The binder covered a largely helical surface of the S-adenosylmethionine decarboxylase proenzyme from Candidatus Curtissbacteria, where methionine, leucine and aromatic side chains lay among lysines, acidic residues and adjoining loops.

Target sequence: MQTKRYHIICDLKNCNEKIKDKQAIREFLEGFVKMLNMTILEGPIIAEGLPENPGLSAVVIIDYSDISVHSFTKYDEALIDIFSCKEFNKELALDYCLKFFGVDKENSRIKEIWWG

Starting binder, a helical miniprotein of 87 residues: SKEARKKLKKLLEEDPDAKEIAVELMEDDYDNGSEDHKKFAKKVLKLLDEGDFDGAIKELAEFFGSFFVESIFPDYLKREAERRRNQ

Folding the sequences together gives this model.
Amino acid sequence: MQTKRYHIICDLKNCNEKIKDKQAIREFLEGFVKMLNMTILEGPIIAEGLPENPGLSAVVIIDYSDISVHSFTKYDEALIDIFSCKEFNKELALDYCLKFFGVDKENSRIKEIWWG
Amino acid sequence: SKEARKKLKKLLEEDPDAKEIAVELMEDDYDNGSEDHKKFAKKVLKLLDEGDFDGAIKELAEFFGSFFVESIFPDYLKREAERRRNQ
């Protein structure tokens, strides 16, 4: 019997200024977990990148795996990764990512992986 | 904004399919959520049943945040209600 895997990767371009704000990144992750009807087990943990690659990197451990965000503030880009062994509402998840960071769908690249 | 919350309120009042979808989401939180989600969902379900949409929106904003009730939920409900009617 295989464990199910639900994975969405979002590459976002032309992000708003929230990608530079630690409190905004925390708000994003905490709100995201609540919206998906999941529970935070640990974090969010937020780190600043080195000066040559400025940005914020954050991860939260949830009861069904993890969610991470990596911003590249030099380019106004962000990478969001949602990994879960529980199915989640992918339309709500995508809307949340795009609207929180102010990204039009045409400036995003989305990969969805369902297996198990 | 107040305008975005008025949009959600009007949708819940006037679109039975949108209200039904909101109820279904809260029922899922009640059945399958953490203890905090269960308590929250029970409150919202009661408020929706009583027609207290201002109260329901206040509870939704307190639990999920203003961003959810103003930027996410109205568009989601409208889209899903239209999809349901067009199947």

In the starting model, the binder's third and fourth helices met the target around Lys34, Met35 and Asn37, while its fifth helix ran along the target from Asn89 to Phe100. All structures and binding effects described here were predicted by computation, and none was measured. Each step altered the best binder so far, the incumbent, and was judged against it.

## Step 1: Asp29→Phe

Asp29, in the binder's second helix, only grazed target Asn37. Its replacement by phenylalanine was favored by the calculation and carried forward. The ring packed against Asn37, and binder Asn32 gained a backbone hydrogen bond to the same residue. The larger side chain probably covered a surface that aspartate had left open.

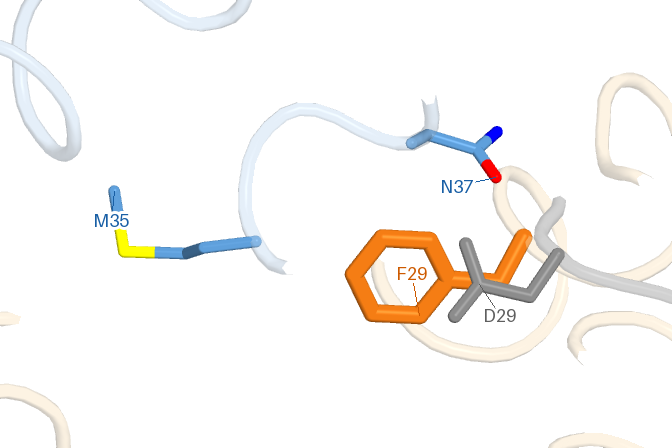
Asp29→Phe, with the old side chain in gray, the new one in orange, and target Met35 and Asn37 in blue. The close-ups each come from a single predicted structure, whose polar contacts are dashed; the text goes by what most predictions agree on, which may be fewer bonds.

## Step 2: Ile72→Lys

Ile72, in the binder's fifth helix, rested against target Asp95, Tyr96 and Lys99. With lysine there, computed binding went down sharply, and isoleucine stayed. The variant could not be placed reliably on the target, so its contacts were uncertain. Burying a positive charge beside Lys99 would plausibly have been costly.

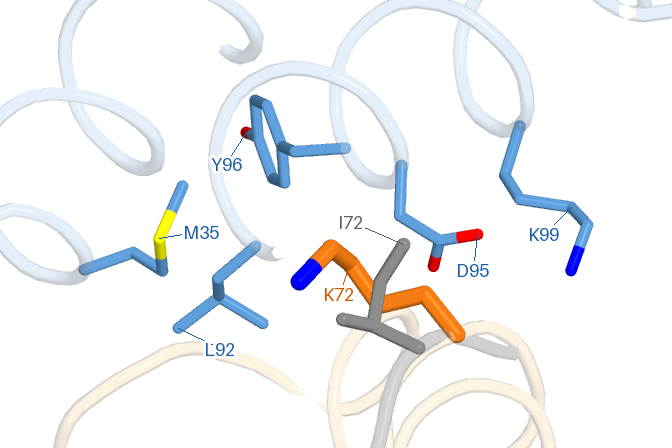
Ile72→Lys, with target Met35, Leu92, Asp95, Tyr96 and Lys99.

## Step 3: Phe29→Leu

The incumbent's Phe29 lay against target Asn37. Leucine was far inferior by the score and was discarded. It still reached Asn37, but binder Leu25 lost its packing on target Leu92, and binder Glu80 came near the like-charged target Glu91. Hydrophobicity alone seemed insufficient here, and a flat ring may have seated the helix better.

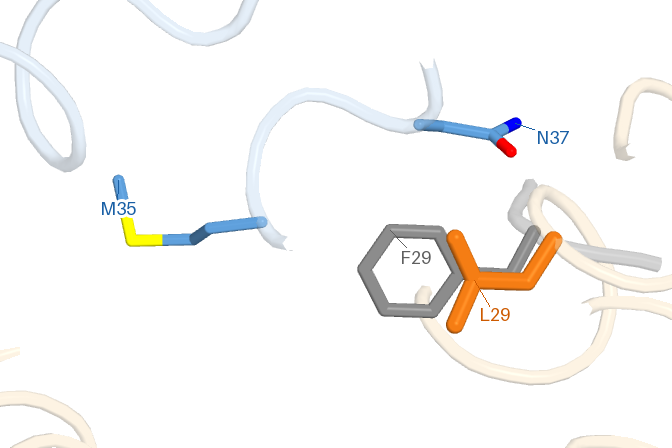
Phe29→Leu, beside target Met35 and Asn37.

## Step 4: Asp75→Lys

From the binder's fifth helix, Asp75 packed against target Lys99 and formed a salt bridge with it. Reversing the charge was predicted to be severely damaging, and the incumbent stood. The new lysine sat close to Lys99, so an attraction had presumably become a repulsion.

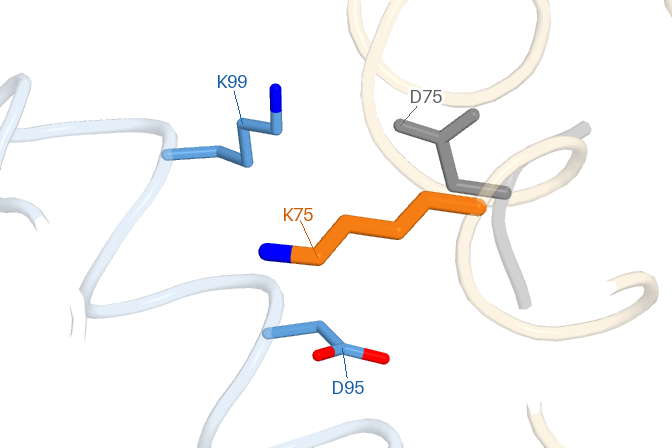
Asp75→Lys, with target Asp95 and Lys99.

## Step 5: Ile72→His

Histidine took the place of binder Ile72 against target Asp95, Tyr96 and Lys99. The calculation strongly disfavored the change, which was dropped. Histidine touched target Met35, Leu92, Asp95 and Tyr96 and hydrogen-bonded to the backbone of Leu92 and Tyr96, while binder Phe29 reached Met35. These additions apparently did not repay the burial of a polar ring and the lost packing on Lys99.

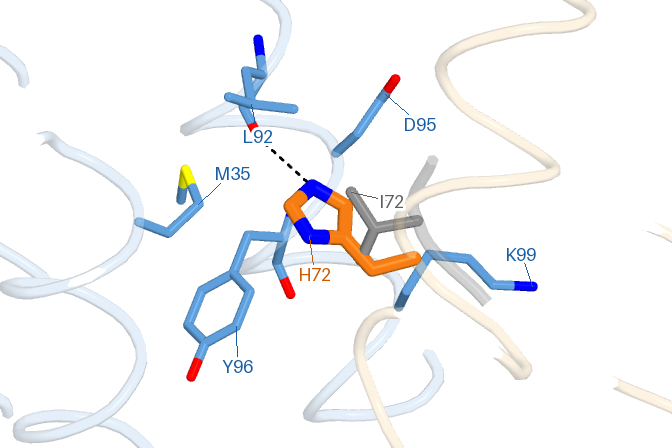
Ile72→His, among target Met35, Leu92, Asp95, Tyr96 and Lys99.

## Step 6: Glu80→His

Glu80, late in the binder's fifth helix, made only marginal contact with target Glu91. Computed binding went up with histidine, and this variant became the incumbent. His80 packed against Glu91 and hydrogen-bonded to it. Binder Arg79 gained a salt bridge to Glu91, though it also neared target Lys99, and binder Phe29 met target Met35. Exchanging an acid for a hydrogen-bond donor likely suited the target's carboxylate.

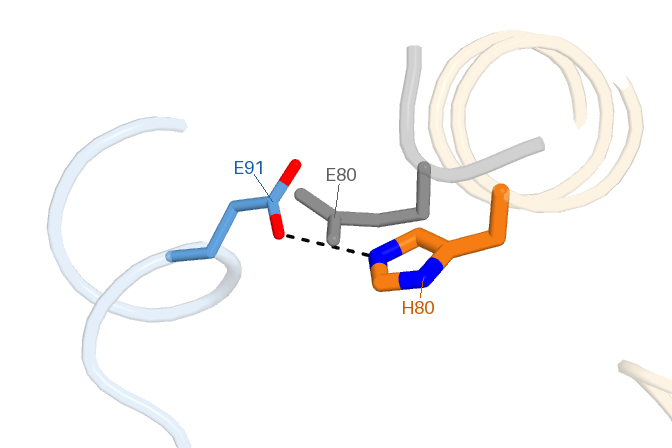
Glu80→His, next to target Glu91.

## Step 7: Phe63→Val

In the binder's fourth helix, Phe63 leaned on target Lys34 and made a backbone hydrogen bond with it. Valine was inferior by the score and was not kept. It scarcely reached Lys34, and binder His37 lost its hydrogen bond to that residue's backbone. New contacts, from binder Phe29 to target Asn37 and from His37 to target Met38, seemingly failed to compensate for uncovering the lysine.

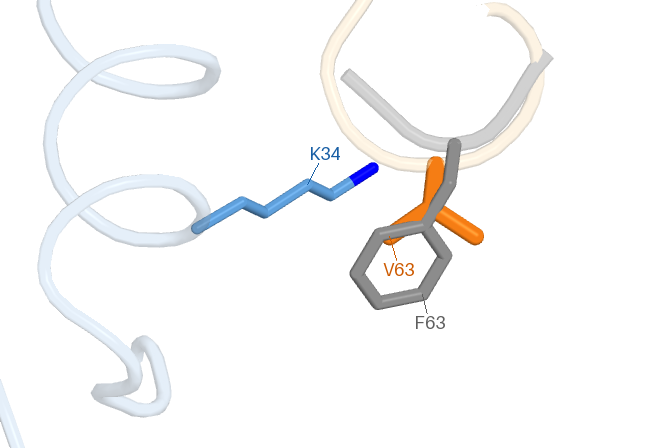
Phe63→Val, with target Lys34.

## Step 8: Tyr76→Glu

Tyr76, on the binder's fifth helix, hydrogen-bonded to target Asn89 and lay against target Glu91 and Leu92. Glutamate was predicted to be damaging, so tyrosine remained. The acid merely brushed Asn89 and Leu92, and binder Phe29, Asn32 and Arg79 lost contacts with target Met35, Lys86 and Asp95, respectively. The missing ring and the added negative charge near Glu91 may both have contributed.

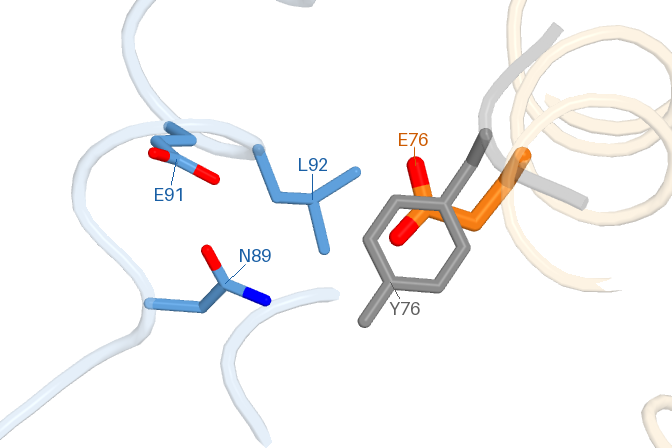
Tyr76→Glu, with target Asn89, Glu91 and Leu92.

## Step 9: Asp28→Arg

Asp28, in the binder's second helix, hardly touched target Asn37. Arginine left computed binding about the same, and the incumbent was retained. Its contact with Asn37 was equally faint, suggesting that charge mattered little at this edge of the interface.

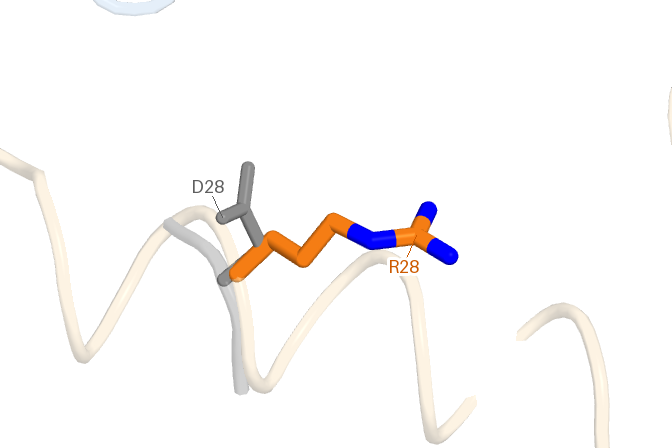
Asp28→Arg, with no target residue close enough to be drawn.

## Step 10: Asp75→Tyr

This change put an uncharged ring in place of binder Asp75, the salt-bridge partner of target Lys99. It was heavily disfavored by the calculation and set aside. Tyrosine packed against target Asp95 and Lys99, but the bridge was gone, as were the contacts of binder Phe29, Phe67 and Ser71 with target Met35, Tyr96 and Lys99, respectively. Together with step 4, this pointed to a need for negative charge that packing could not meet.

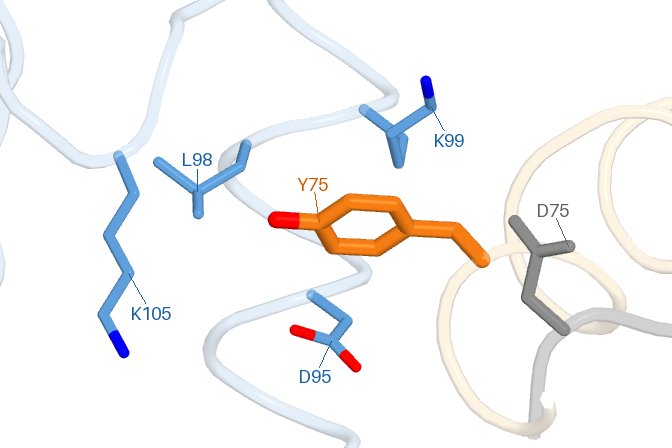
Asp75→Tyr, with target Asp95, Leu98, Lys99 and Lys105.

## Step 11: Phe29→Tyr

Binder Phe29 by now covered both Met35 and Asn37 of the target. Adding a hydroxyl was predicted to be advantageous, and tyrosine entered the incumbent. It preserved that packing and formed a hydrogen bond to the backbone of Met35. The gain probably came from giving an already well-placed ring a polar anchor.

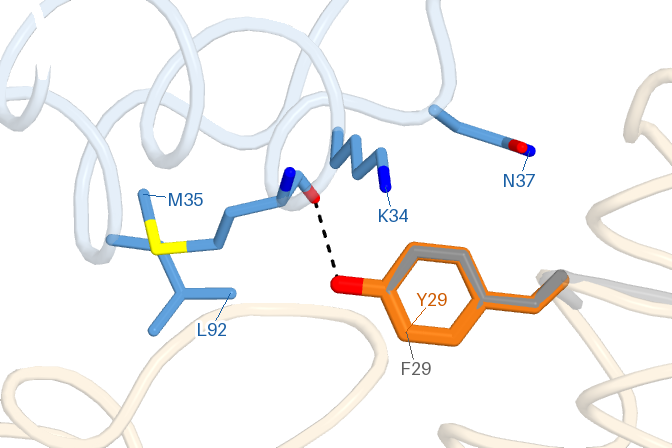
Phe29→Tyr, with target Lys34, Met35, Asn37 and Leu92.

## Step 12: Asp28→Val

Binder Asp28, still at the fringe of target Asn37, was exchanged for a small hydrophobic residue. Valine was predicted to be tolerated, with no clear gain, and was not adopted. It too only skimmed Asn37, which supported the view that this position contributed little.

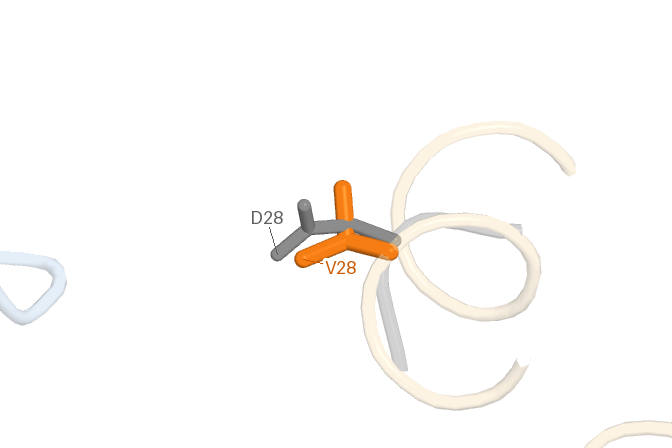
Asp28→Val, with no target residue near enough to appear.

## Step 13: Phe40→Val/Ser71→Asn

Phe40, in the binder's third helix, had no lasting contact with the target, while Ser71, in the fifth, made a backbone hydrogen bond with target Lys99. The double variant was superior by the score, and both changes were carried forward. Val40 likewise made no stable contact, and Asn71 kept the backbone bond. The contacts did not explain the gain, and neither change could be credited alone.

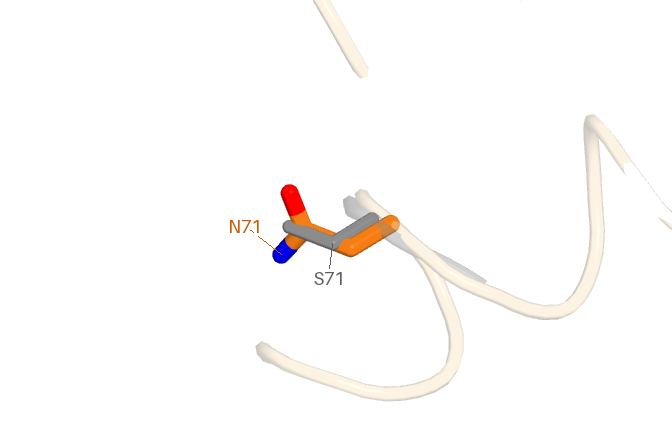
Ser71→Asn, with no target residue within drawing range.

## Step 14: Phe67→Leu/Asn71→Ser

Phe67, early in the binder's fifth helix, nestled against target Tyr96, Lys99 and Phe100, and binder Asn71 held the backbone bond to Lys99. Computed binding fell steeply with the pair of changes, and neither was kept. Leucine touched the same residues as the ring had, but Ser71 barely reached Lys99, and binder Ile72 traded contact with target Asp95 for Met35. Poorer aromatic packing, the lost hydrogen bond or both could have been responsible.

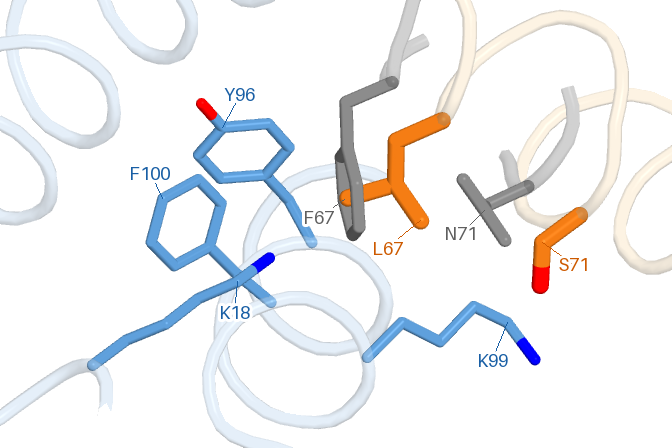
Phe67→Leu/Asn71→Ser, with target Lys18, Tyr96, Lys99 and Phe100.

## Step 15: Phe68→Ile

Phe68, also in the binder's fifth helix, packed against target Met35. Isoleucine was neither favored nor disfavored by the calculation, so phenylalanine stayed. The branched side chain kept Met35 and also reached target Gly31 and Tyr96. Hydrophobic bulk of either shape appeared adequate here.

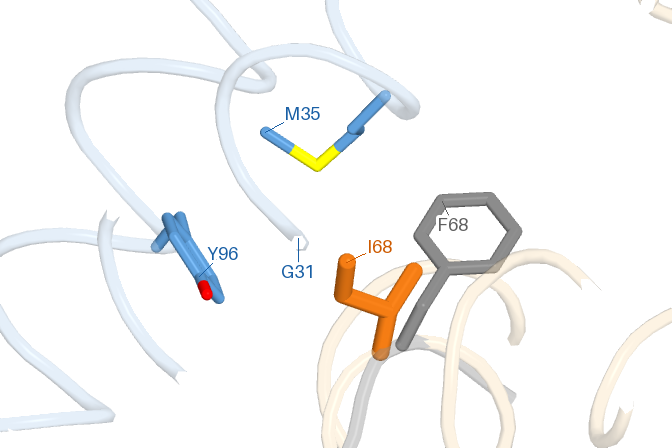
Phe68→Ile, with target Gly31, Met35 and Tyr96.

## Step 16: Phe67→Ser

Binder Phe67, the ring against target Tyr96, Lys99 and Phe100, was this time changed alone. Serine was predicted to be highly damaging and was rejected. It retained only the contact with Phe100. Binder Asn71 lost its backbone bond to Lys99 and binder Arg79 its bridge to target Glu91, although binder Asp75 gained packing on Lys99. A small polar residue probably left the aromatic patch underfilled.

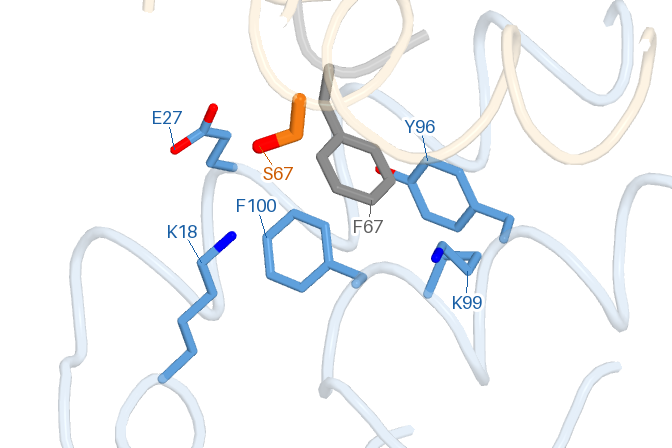
Phe67→Ser, with target Lys18, Glu27, Tyr96, Lys99 and Phe100.

## Step 17: Asn71→Tyr

Binder Asn71 engaged target Lys99 through a backbone hydrogen bond. The tyrosine variant was about level by the score, leaving the incumbent in place. The bond persisted, consistent with a main-chain interaction that could accommodate quite different side chains.

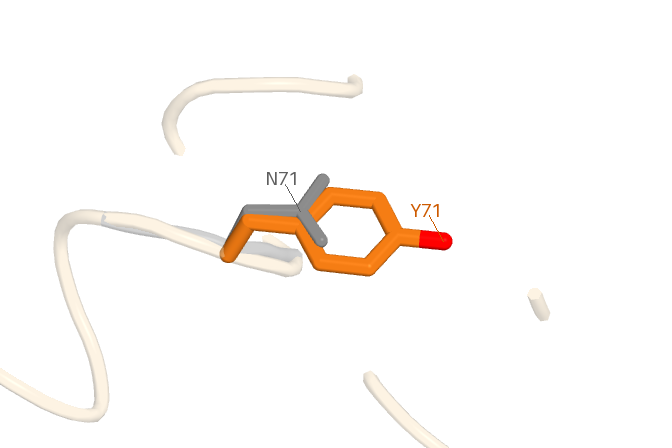
Asn71→Tyr, with no target residue close enough to be shown.

## The resulting design and the target's preferences

The best design overall was the incumbent from step 13, which carried Asp29→Tyr/Phe40→Val/Ser71→Asn/Glu80→His. It was far superior to the start by the score, and its interface was predicted with confidence.

Final sequence: SKEARKKLKKLLEEDPDAKEIAVELMEDYYDNGSEDHKKVAKKVLKLLDEGDFDGAIKELAEFFGSFFVENIFPDYLKRHAERRRNQ

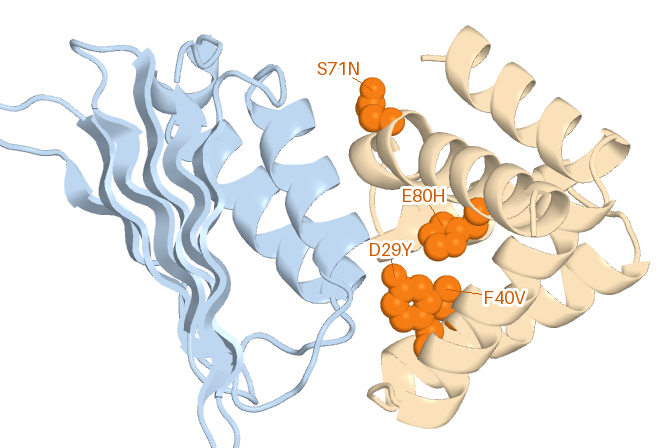
The final complex, with the target in pale blue, the binder in pale orange, and the side chains that differ from the start as orange spheres.

The predictions favored a nonpolar center on the binder's fifth helix, with phenylalanine at 67 against target Tyr96 and Phe100 and isoleucine at 72 beside it. Around that center they favored complementary polar groups: aspartate at 75 facing target Lys99, and histidine at 80 joining binder Arg79 and Arg83 at the acidic patch of target Glu91 and Asp95. Aromatic rings were preferred at binder position 76 over target Leu92, at 63 over target Lys34, and at 29 over target Met35 and Asn37, where tyrosine also bonded to the backbone.

Binder positions 28 and 68 accepted the alternatives tried, and 71 accepted tyrosine, while Val40 and Asn71 were favored as a pair for no evident reason. The changes to avoid, by these predictions, were a charged or polar residue at 72, a small polar one at 67, loss of the acid at 75, and removal of the rings at 29, 63 or 76, even when the replacement brought new contacts.